The site on this flavoprotein domain-containing protein from Eubacteriales posed a problem of mixed chemistry. A binder had to cover a long helical strip of isoleucines and valines, bordered by charged residues, while also meeting neighbouring loops that offered amide side chains and backbone hydrogen-bonding groups.

The target sequence was: MNQKNQLESIIEESIIDYIVEKVVEKIINRSKRGLILFTGATIGYSQSIESINKLKRDGWEFDVVMSKSAQEVITVDSVKKAIGVSNIITNENGSVIKELLQRNNVIVIPTLTINSAAKIANCISDTLVTNIVSKALMSGKPIVASINGCCPDNKERREIYGDNLSDFHKKRLSNNLEILRSYNIKLSSSEKLYKNVNKILLKSFNLYKSNKFINEVYVSNGDKVVSSNAEPKTVDDISSIRLNKKVLSRKDIWDNKKFSTIFIKKNTLITDLAKDEAQRLNITLTKE

The starting design, a 64-residue minibinder with two helices, was: MSFRDFMREKALAVYNEFTGEIERDMRAHPPPGMTPQTIQRIMDRVHAQLNRWIEGVYENFKRQ

Structure prediction before any mutation:
């Protein structure tokens, strides 16, 4: 074929790559919808609010529910001001709860209490929040909970209340948290809530690698963790990189041309142009 | 319906809506030199790649 036909094919592939990438990004971004369930703990509240506002800046949209104890301890007006929401659900309405669960993809508990943790661990669903959690667990919906206020060894808790619990009592409280973990509830600190909410969404699309490879991915689109500016690159350099991307495009191949192997997720979409560029540059693409 | 099935259906709805929007815009305001046949070929390949991706996501959930 002549060069004109090859150029037209490359242009079409570039347009296809662009459209595919934008559609995948749109799907992920539209999925950034969470249901926040406040319970009546104040330990870690300020950090949880900071995390929620970071999520909002990342394009997350939230519905908010407050338990009776949260309304008394934190107050509805304080939460409205802190995270800029106009409506907070405070009552048990079965049709509203069903709608909230259908609309939202991730459940976030920024202020989990000892009491709520114990109820959830023992399959007690007699409050607004525990009822919602019970239904979320039955459908397999992802849940992230901040445990600053219910961890017996939390530093701020010890400063406020002292360390007066017996070892058996502490073990009972810790066992409740382990049971929540066995239910596939992601236990988080308030400080890491931002990271863990994003991570659990991306895991739903099989697009997130473990934290041990985050720095490698941070050097992203061309660089190993050790250095993106590393020189020199030789033709005999047998090096690899792991890319945690939704779509692997020709640009991603070109930006990482100094590596001989690019590892990607099993369900990462490799565009046809990316496959061609990898072949042209003699780069191996390995799904893992 | 499981959460996995629910997420697949939501992904398909967004996919159909947004690819339809892109196709309609491209046909109404085609880039210079782009024929309707070229637009159709592009969109057919976009659909093929995205459908493969969505099915890959669903298959991973089934193996959990």
């Amino acid at each position: 074929m002549n060069q004109k036909n090859q150029l037209e094919s490359i242009i079409e592939e570039s347009i296809i790559d662009y459209i595919v990438e934008k559609v995948v990004e749109k799907i992920i971004n539209r999925s950034k919808r969470g249901l926040i369930l406040f319970t009546g703990a104040t330990i870690g509240y300020s950090q949880s609010i900071e995390s929620i506002n970071k999520l909002k800046r990342d394009g997350w949209e939230f519905d908010v529910v407050m338990s009776k104890s949260a309304q008394e301890v934190i107050t509805v007006d304080s939460v409205k001001k802190a995270i800029g929401v106009s409506n907070i659900i405070t009552n048990e309405n079965g049709s509203v709860i069903k709608e909230l669960l259908q609309r939202n993809n991730v459940i976030v508990i920024p202020t989990l209490t000892i009491n709520s943790a114990a109820k959830i661990a023992n399959c007690i669903s007699d409050t607004l929040v525990t009822n919602i959690v019970s239904k979320a667990l039955m459908s397999g919906k992802p849940i992230v909970a901040s445990i600053n206020g219910c961890c017996p060894d939390n530093k701020e808790r010890r400063e406020i209340y002292g360390d007066n619990l017996s070892d058996f009592h502490k073990k009972r409280l810790s066992n409740n948290l382990e049971i929540l973990r066995s239910y596939n509830i992601k236990l988080s600190s308030s400080e890491k809530l931002y990271k863990n909410v994003n991570k659990i969404l991306l895991k739903s699309f099989n697009l997130y690698k473990s934290n041990k490879f985050i720095n490698e991915v941070y050097v992203s689109n061309g660089d190993k963790v050790v250095s993106s500016n590393a020189e020199p690159k030789t033709v005999d350099d047998i090096s690899s990189i792991r890319l945690n991307k939704k779509v692997l495009s020709r640009k991603d191949i070109w930006d990482n041309k100094k590596f001989s192997t690019i590892f990607i997720k099993k369900n990462t979409l490799i565009t046809d142009l990316a496959k061609d560029e990898a072949q042209r540059l003699n780069i191996t693409l390995t799904k893992e | 319906m499981s959460f996995r099935d629910f997420m697949r259906e939501k992904a398909l709805a967004v996919y159909n809506e947004f690819t339809g929007e892109i196709e309609r815009d491209m046909r109404a305001h085609p880039p210079p030199g782009m024929t309707p046949q070229t637009i159709q070929r592009i969109m057919d390949r976009v659909h093929a790649q995205l459908n493969r991706w969505i099915e890959g996501v669903y298959e991973n959930f089934k193996r959990q």

No affinities were measured, and every structure and outcome described here is a computed prediction. Each trial was made on the running best and compared with it, beginning with the starting design.

Trial 1 made the edit V57N in the binder's second helix and left predicted binding about the same. Val57 had only grazed Ser204 and Phe205 of the target, whereas the asparagine rested against Phe205. Closer contact between a polar amide and this ring apparently offered no net benefit, and valine was retained.

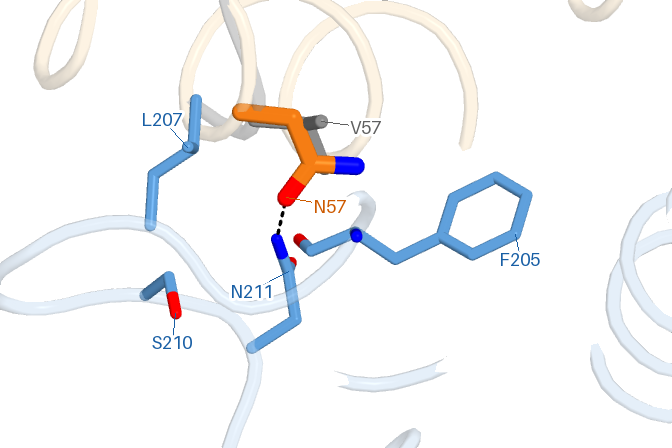
V57N near target Phe205 and Leu207, with the old binder laid onto the new pose, the old side chain in gray, the new one in orange and target residues in blue. In every panel, a dashed line is a polar contact in that particular model; the text goes by what most predictions agree on, which may be fewer bonds.

In trial 2, V46S, also in the second helix, made little difference in silico. Val46 lay against the target's Ile16, Ile19 and Val20, of which the smaller, polar serine reached only Ile19. This suggested that full coverage of the patch from this position was dispensable. The edit was not kept.

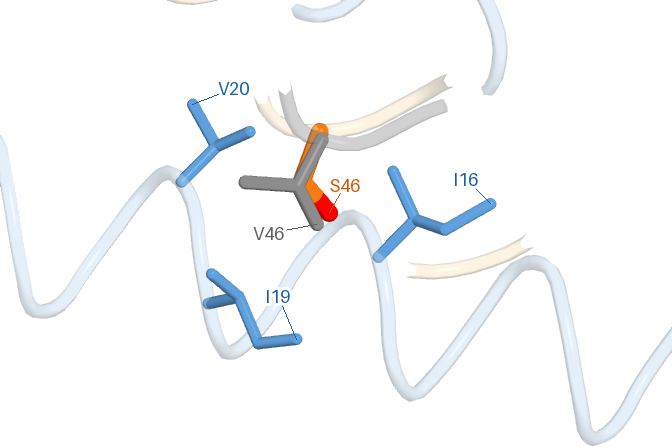
V46S beside target Ile16, Ile19 and Val20.

Trial 3 placed F61Q near the end of the second helix, and the modelled interface was about as good as before. Packing against target Ser204 gave way to a hydrogen bond with its backbone, while binder Phe6 gained contact with target Arg103. The polar interaction may have offset the loss of the ring. The starting design remained the running best.

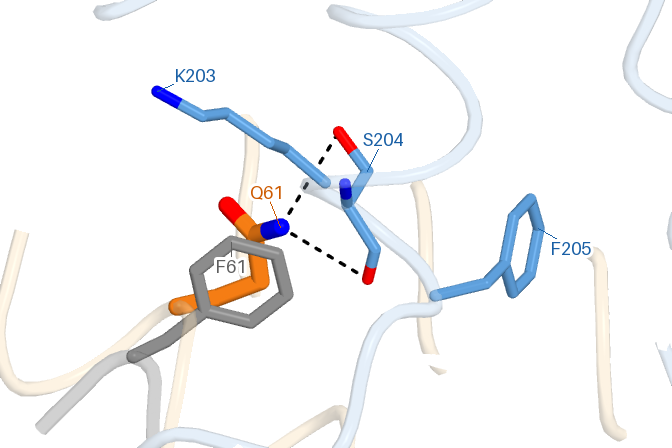
F61Q beside target Lys203, Ser204 and Phe205.

The edit in trial 4, F6M in the first helix, was predicted to strengthen binding. Both side chains lay against target Gln102, so the contacts did not explain the gain, although a flexible methionine might fit this polar edge more easily than a rigid ring. Met6 was carried forward.

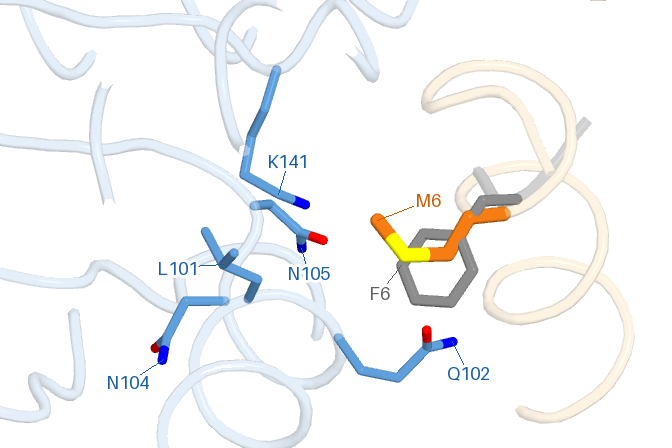
F6M among target Leu101, Gln102, Asn104, Asn105 and Lys141.

With A11G in trial 5, predicted binding was weaker. Alanine and glycine alike made only marginal contact with target Ile27. The cost more plausibly arose within the binder's first helix, since glycine frees the backbone and favours helical structure much less than alanine. Ala11 stayed.

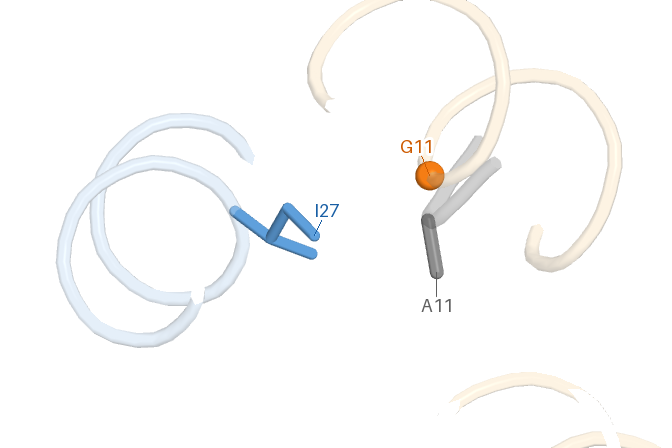
A11G opposite target Ile27.

Trial 6 introduced S2T in the binder's N-terminal loop, with no appreciable effect on predicted binding. Either residue merely brushed target Ser139, so threonine's extra methyl group seemed to find little to cover. The running best was unchanged.

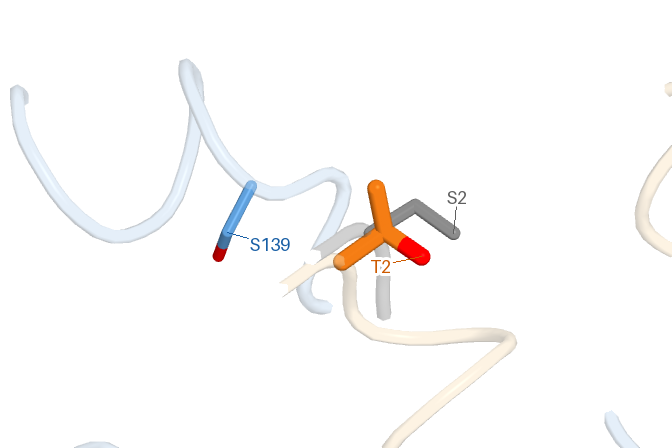
S2T near target Ser139.

Trial 7 combined V14L in the first helix with F61L in the second, and the modelled interface improved. Val14 had touched target Lys26, Ile27 and Arg30; Leu14 kept Ile27 and Arg30, and Leu61 preserved the packing against target Ser204. The binder also shifted. Its Phe18 left target Lys22 and gained Ile27 and Arg30, and its Trp53 formed a hydrogen bond to the backbone of target Phe205. Better seating of these aromatic residues may explain the gain, but neither edit could be credited alone. Both entered the running best.

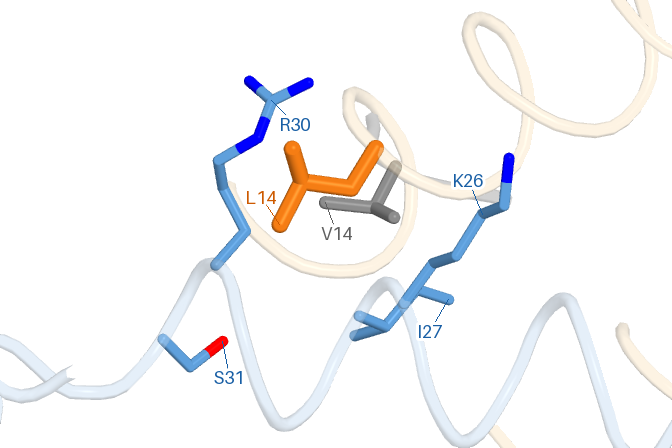
V14L beside target Lys26, Ile27, Arg30 and Ser31.

In trial 8, the first-helix edit F18H produced a poorer predicted binder. Phe18 spanned the target's Val23, Lys26, Ile27 and Arg30, whereas histidine held only Val23 and Lys26. Lysine and arginine have hydrocarbon stems beneath their charged tips, and a phenyl ring probably covered these and the adjacent aliphatic residues better than a smaller, polar imidazole. Phenylalanine was retained.

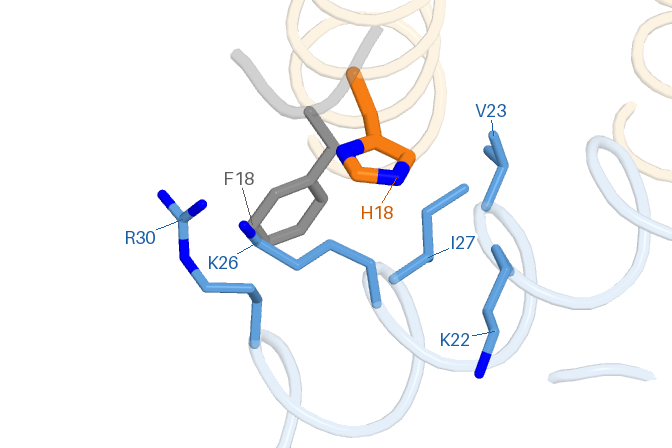
F18H against target Val23, Lys26, Ile27 and Arg30.

Trial 9 tested L50Q in the middle of the second helix, and the modelled interface deteriorated sharply. Leu50 sat on target Val20 and Val23, but glutamine found no lasting contact, and binder Trp53 lost its hydrogen bond to the backbone of target Phe205. Valine side chains offer an amide no hydrogen-bonding partner, so the edit probably both removed hydrophobic packing and unsettled the next helical turn. It was discarded.

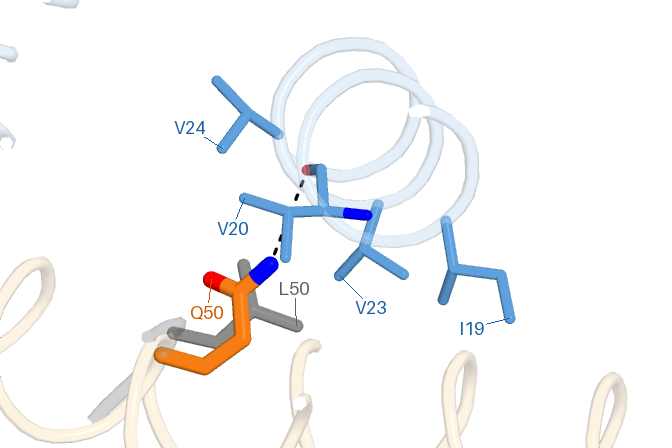
L50Q near target Ile19, Val20, Val23 and Val24, with the old binder laid onto the new pose.

The R4P variant of trial 10 outperformed the running best in silico. Arg4, near the start of the first helix, had no persistent partner on the target, and proline only skimmed target Ser139, leaving the result unexplained by contacts. Proline is often accommodated in a helix's first turn, where its restricted backbone may have helped to position the binder's neighbouring Phe3. The edit was adopted.

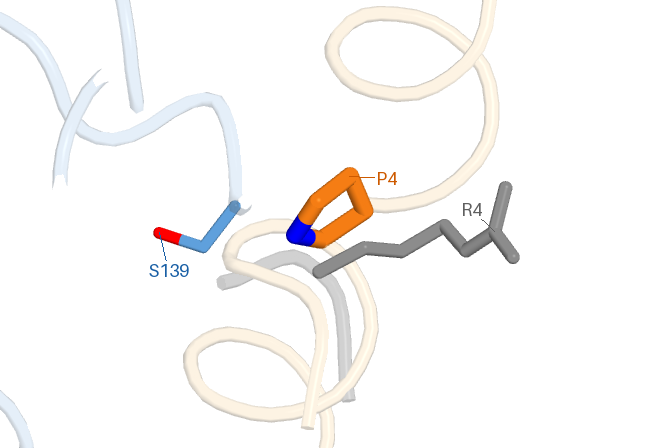
R4P near target Ser139.

Trial 11 paired M6S with W53R, which together were predicted to weaken binding. Ser6 lost methionine's contact with target Gln102. In the second helix, Trp53 had covered target Val24, Ile27, Phe205 and Leu207 and bonded to the Phe205 backbone; arginine exchanged all of this for a salt bridge with target Glu21. Binder Lys10 also lost its hydrogen bond to the backbone of target Arg103, and binder Thr38 parted from target Glu12. The new charge pair apparently could not repay these losses, although each edit's share was unresolved. Neither was kept.

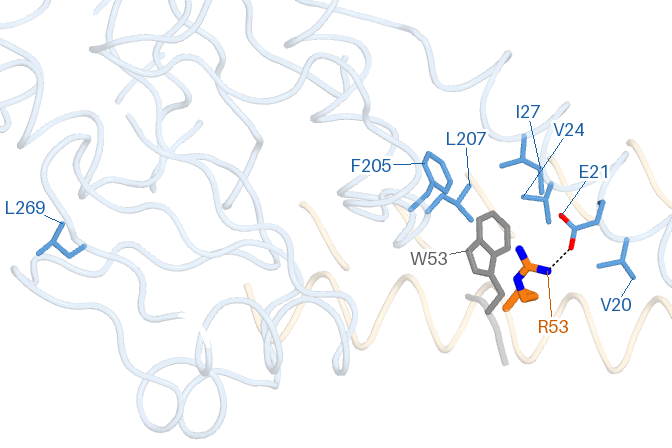
W53R among target Glu21, Val24, Ile27, Phe205 and Leu207.

In trial 12, the variant bearing L50A and Q64I underperformed in silico. Alanine failed to maintain leucine's contacts with target Val20 and Val23, while the binder's C-terminal residue remained at the fringe of target Asn184 and Lys203. Taken with L50Q, this pointed to lost hydrophobic bulk at position 50 as the likelier cause, though the edits were not separated. Both were dropped.

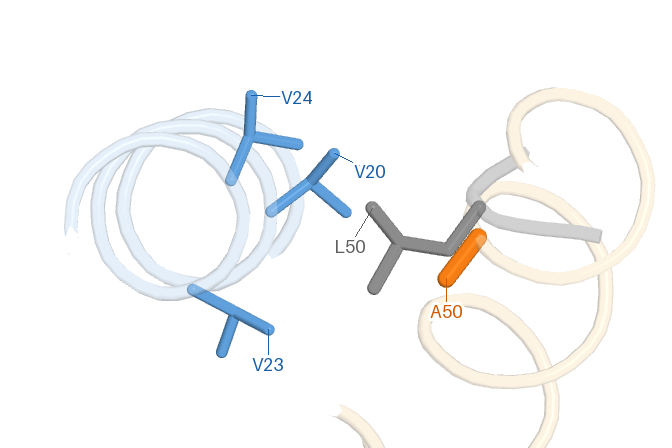
L50A opposite target Val20, Val23 and Val24.

Trial 13 brought together L14Y and Q64F, and predicted binding held roughly level. Tyr14 lay against target Ile27 and Arg30 just as leucine had, and Phe64 turned a glancing terminal contact into packing against target Lys203 and Ser204. The rings seemed to be accommodated without net advantage, unless opposing effects cancelled. The running best stood.

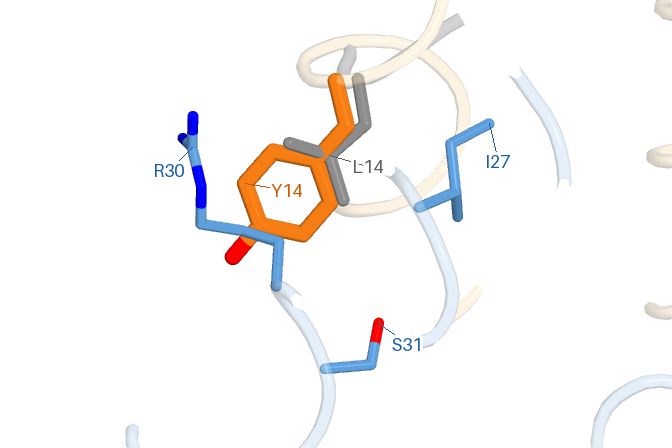
L14Y beside target Ile27, Arg30 and Ser31.

In trial 14, F3Y at the start of the first helix gave a comparable predicted binder. Like phenylalanine, tyrosine nestled against target Asn105, Gly140, Lys141, Pro142 and Ser204 and made a main-chain hydrogen bond with the Ser139 backbone. It added hydrogen bonds to target Ser204 and the backbone of Asn105, which perhaps only compensated for taking its hydroxyl out of water. The edit was not carried forward.

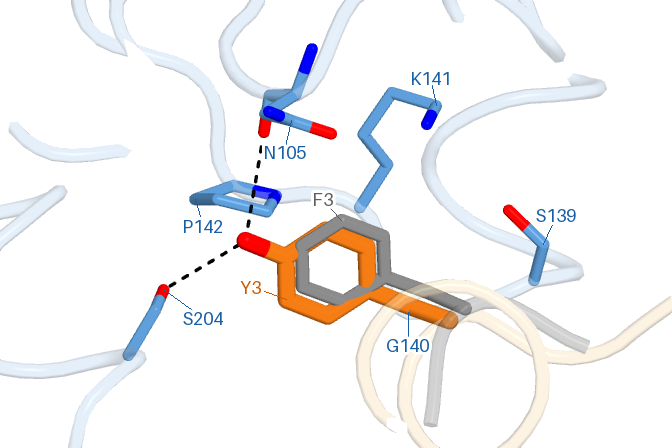
F3Y among target Asn105, Ser139, Gly140, Lys141, Pro142 and Ser204.

Trial 15 made the edit V46Y, which was essentially neutral in silico. Despite its size, tyrosine retained only Ile19 of valine's target partners, and binder Trp53 lost contact with target Leu207. Together with the serine variant, this suggested a position tolerant of very different side chains. Val46 remained.

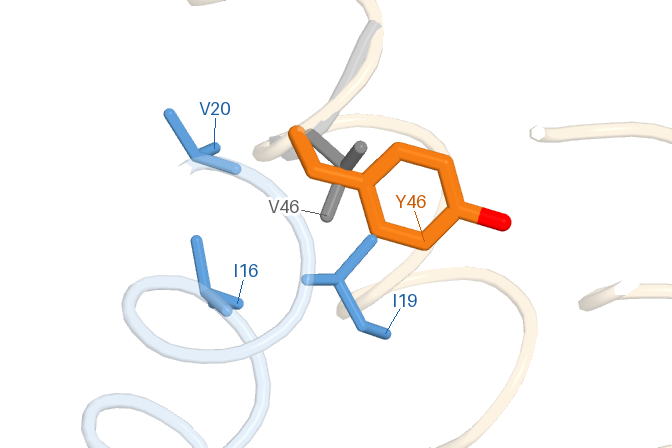
V46Y beside target Ile16, Ile19 and Val20.

With F3W in trial 16, predicted binding scarcely changed. Tryptophan preserved the backbone hydrogen bond to target Ser139 and phenylalanine's packing, except against target Ser204. Nearby, binder Met6 and Met7 lost contact with target Gln102 and Asn105, respectively, while binder Lys10 lost its bond to the target's Arg103 backbone and approached the like charge of target Lys141. The larger ring may have made up for these disturbances, but the contacts did not establish this. Phe3 was retained.

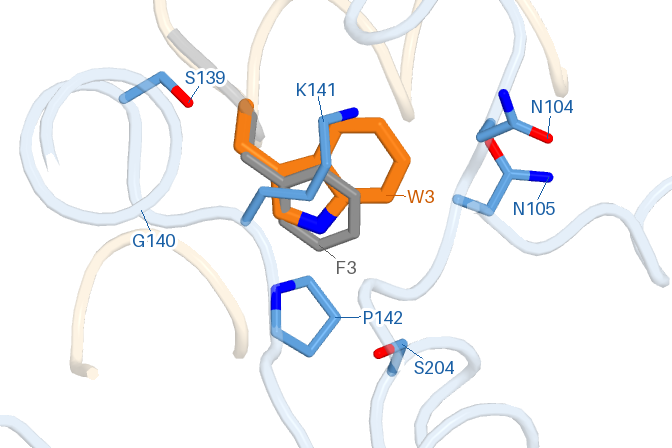
F3W among target Asn105, Ser139, Gly140, Lys141, Pro142 and Ser204.

The best design overall was that of trial 10, which carried R4P, F6M, V14L and F61L and was a far better predicted binder than the starting design. Its sequence was: MSFPDMMREKALALYNEFTGEIERDMRAHPPPGMTPQTIQRIMDRVHAQLNRWIEGVYENLKRQ

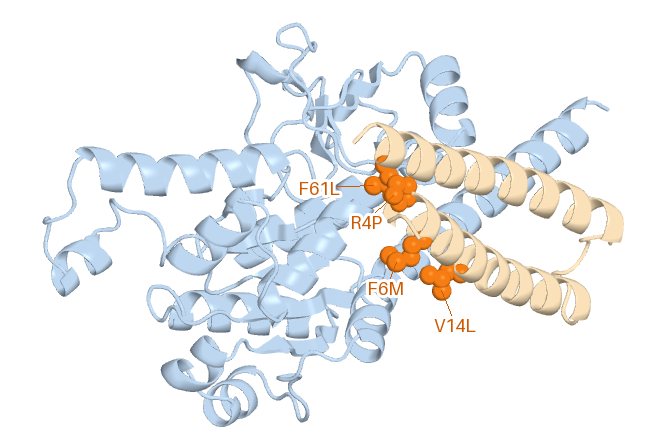
The whole final complex, with the target in pale blue, the binder in pale orange and the side chains changed by R4P, F6M, V14L and F61L as orange spheres.

In this confidently modelled complex, both binder helices lay along the target's aliphatic strip. The predictions favoured substantial hydrophobic side chains at the centre: above all leucine at binder position 50, over target Val20 and Val23, and phenylalanine at 18, reaching from target Val23 to Arg30. On the evidence of paired edits, they also favoured tryptophan at 53, bridging the strip and target Phe205, and leucines at 14 and 61. Binder Glu17 and Arg41 formed flanking salt bridges with target Arg30 and Glu12, respectively, although their contribution was untested.

Towards the binder's N terminus, the predictions favoured proline at 4 and methionine at 6, and accepted phenylalanine, tyrosine or tryptophan at 3. They disfavoured glycine at 11, polar replacements at 18 and 50, and probably a short side chain at 50 or a charged one at 53. Extra hydrogen bonds at 3 and 61 and extra bulk at 46 brought no clear gain, so the predictions chiefly favoured keeping the hydrophobic centre covered from well-formed helices.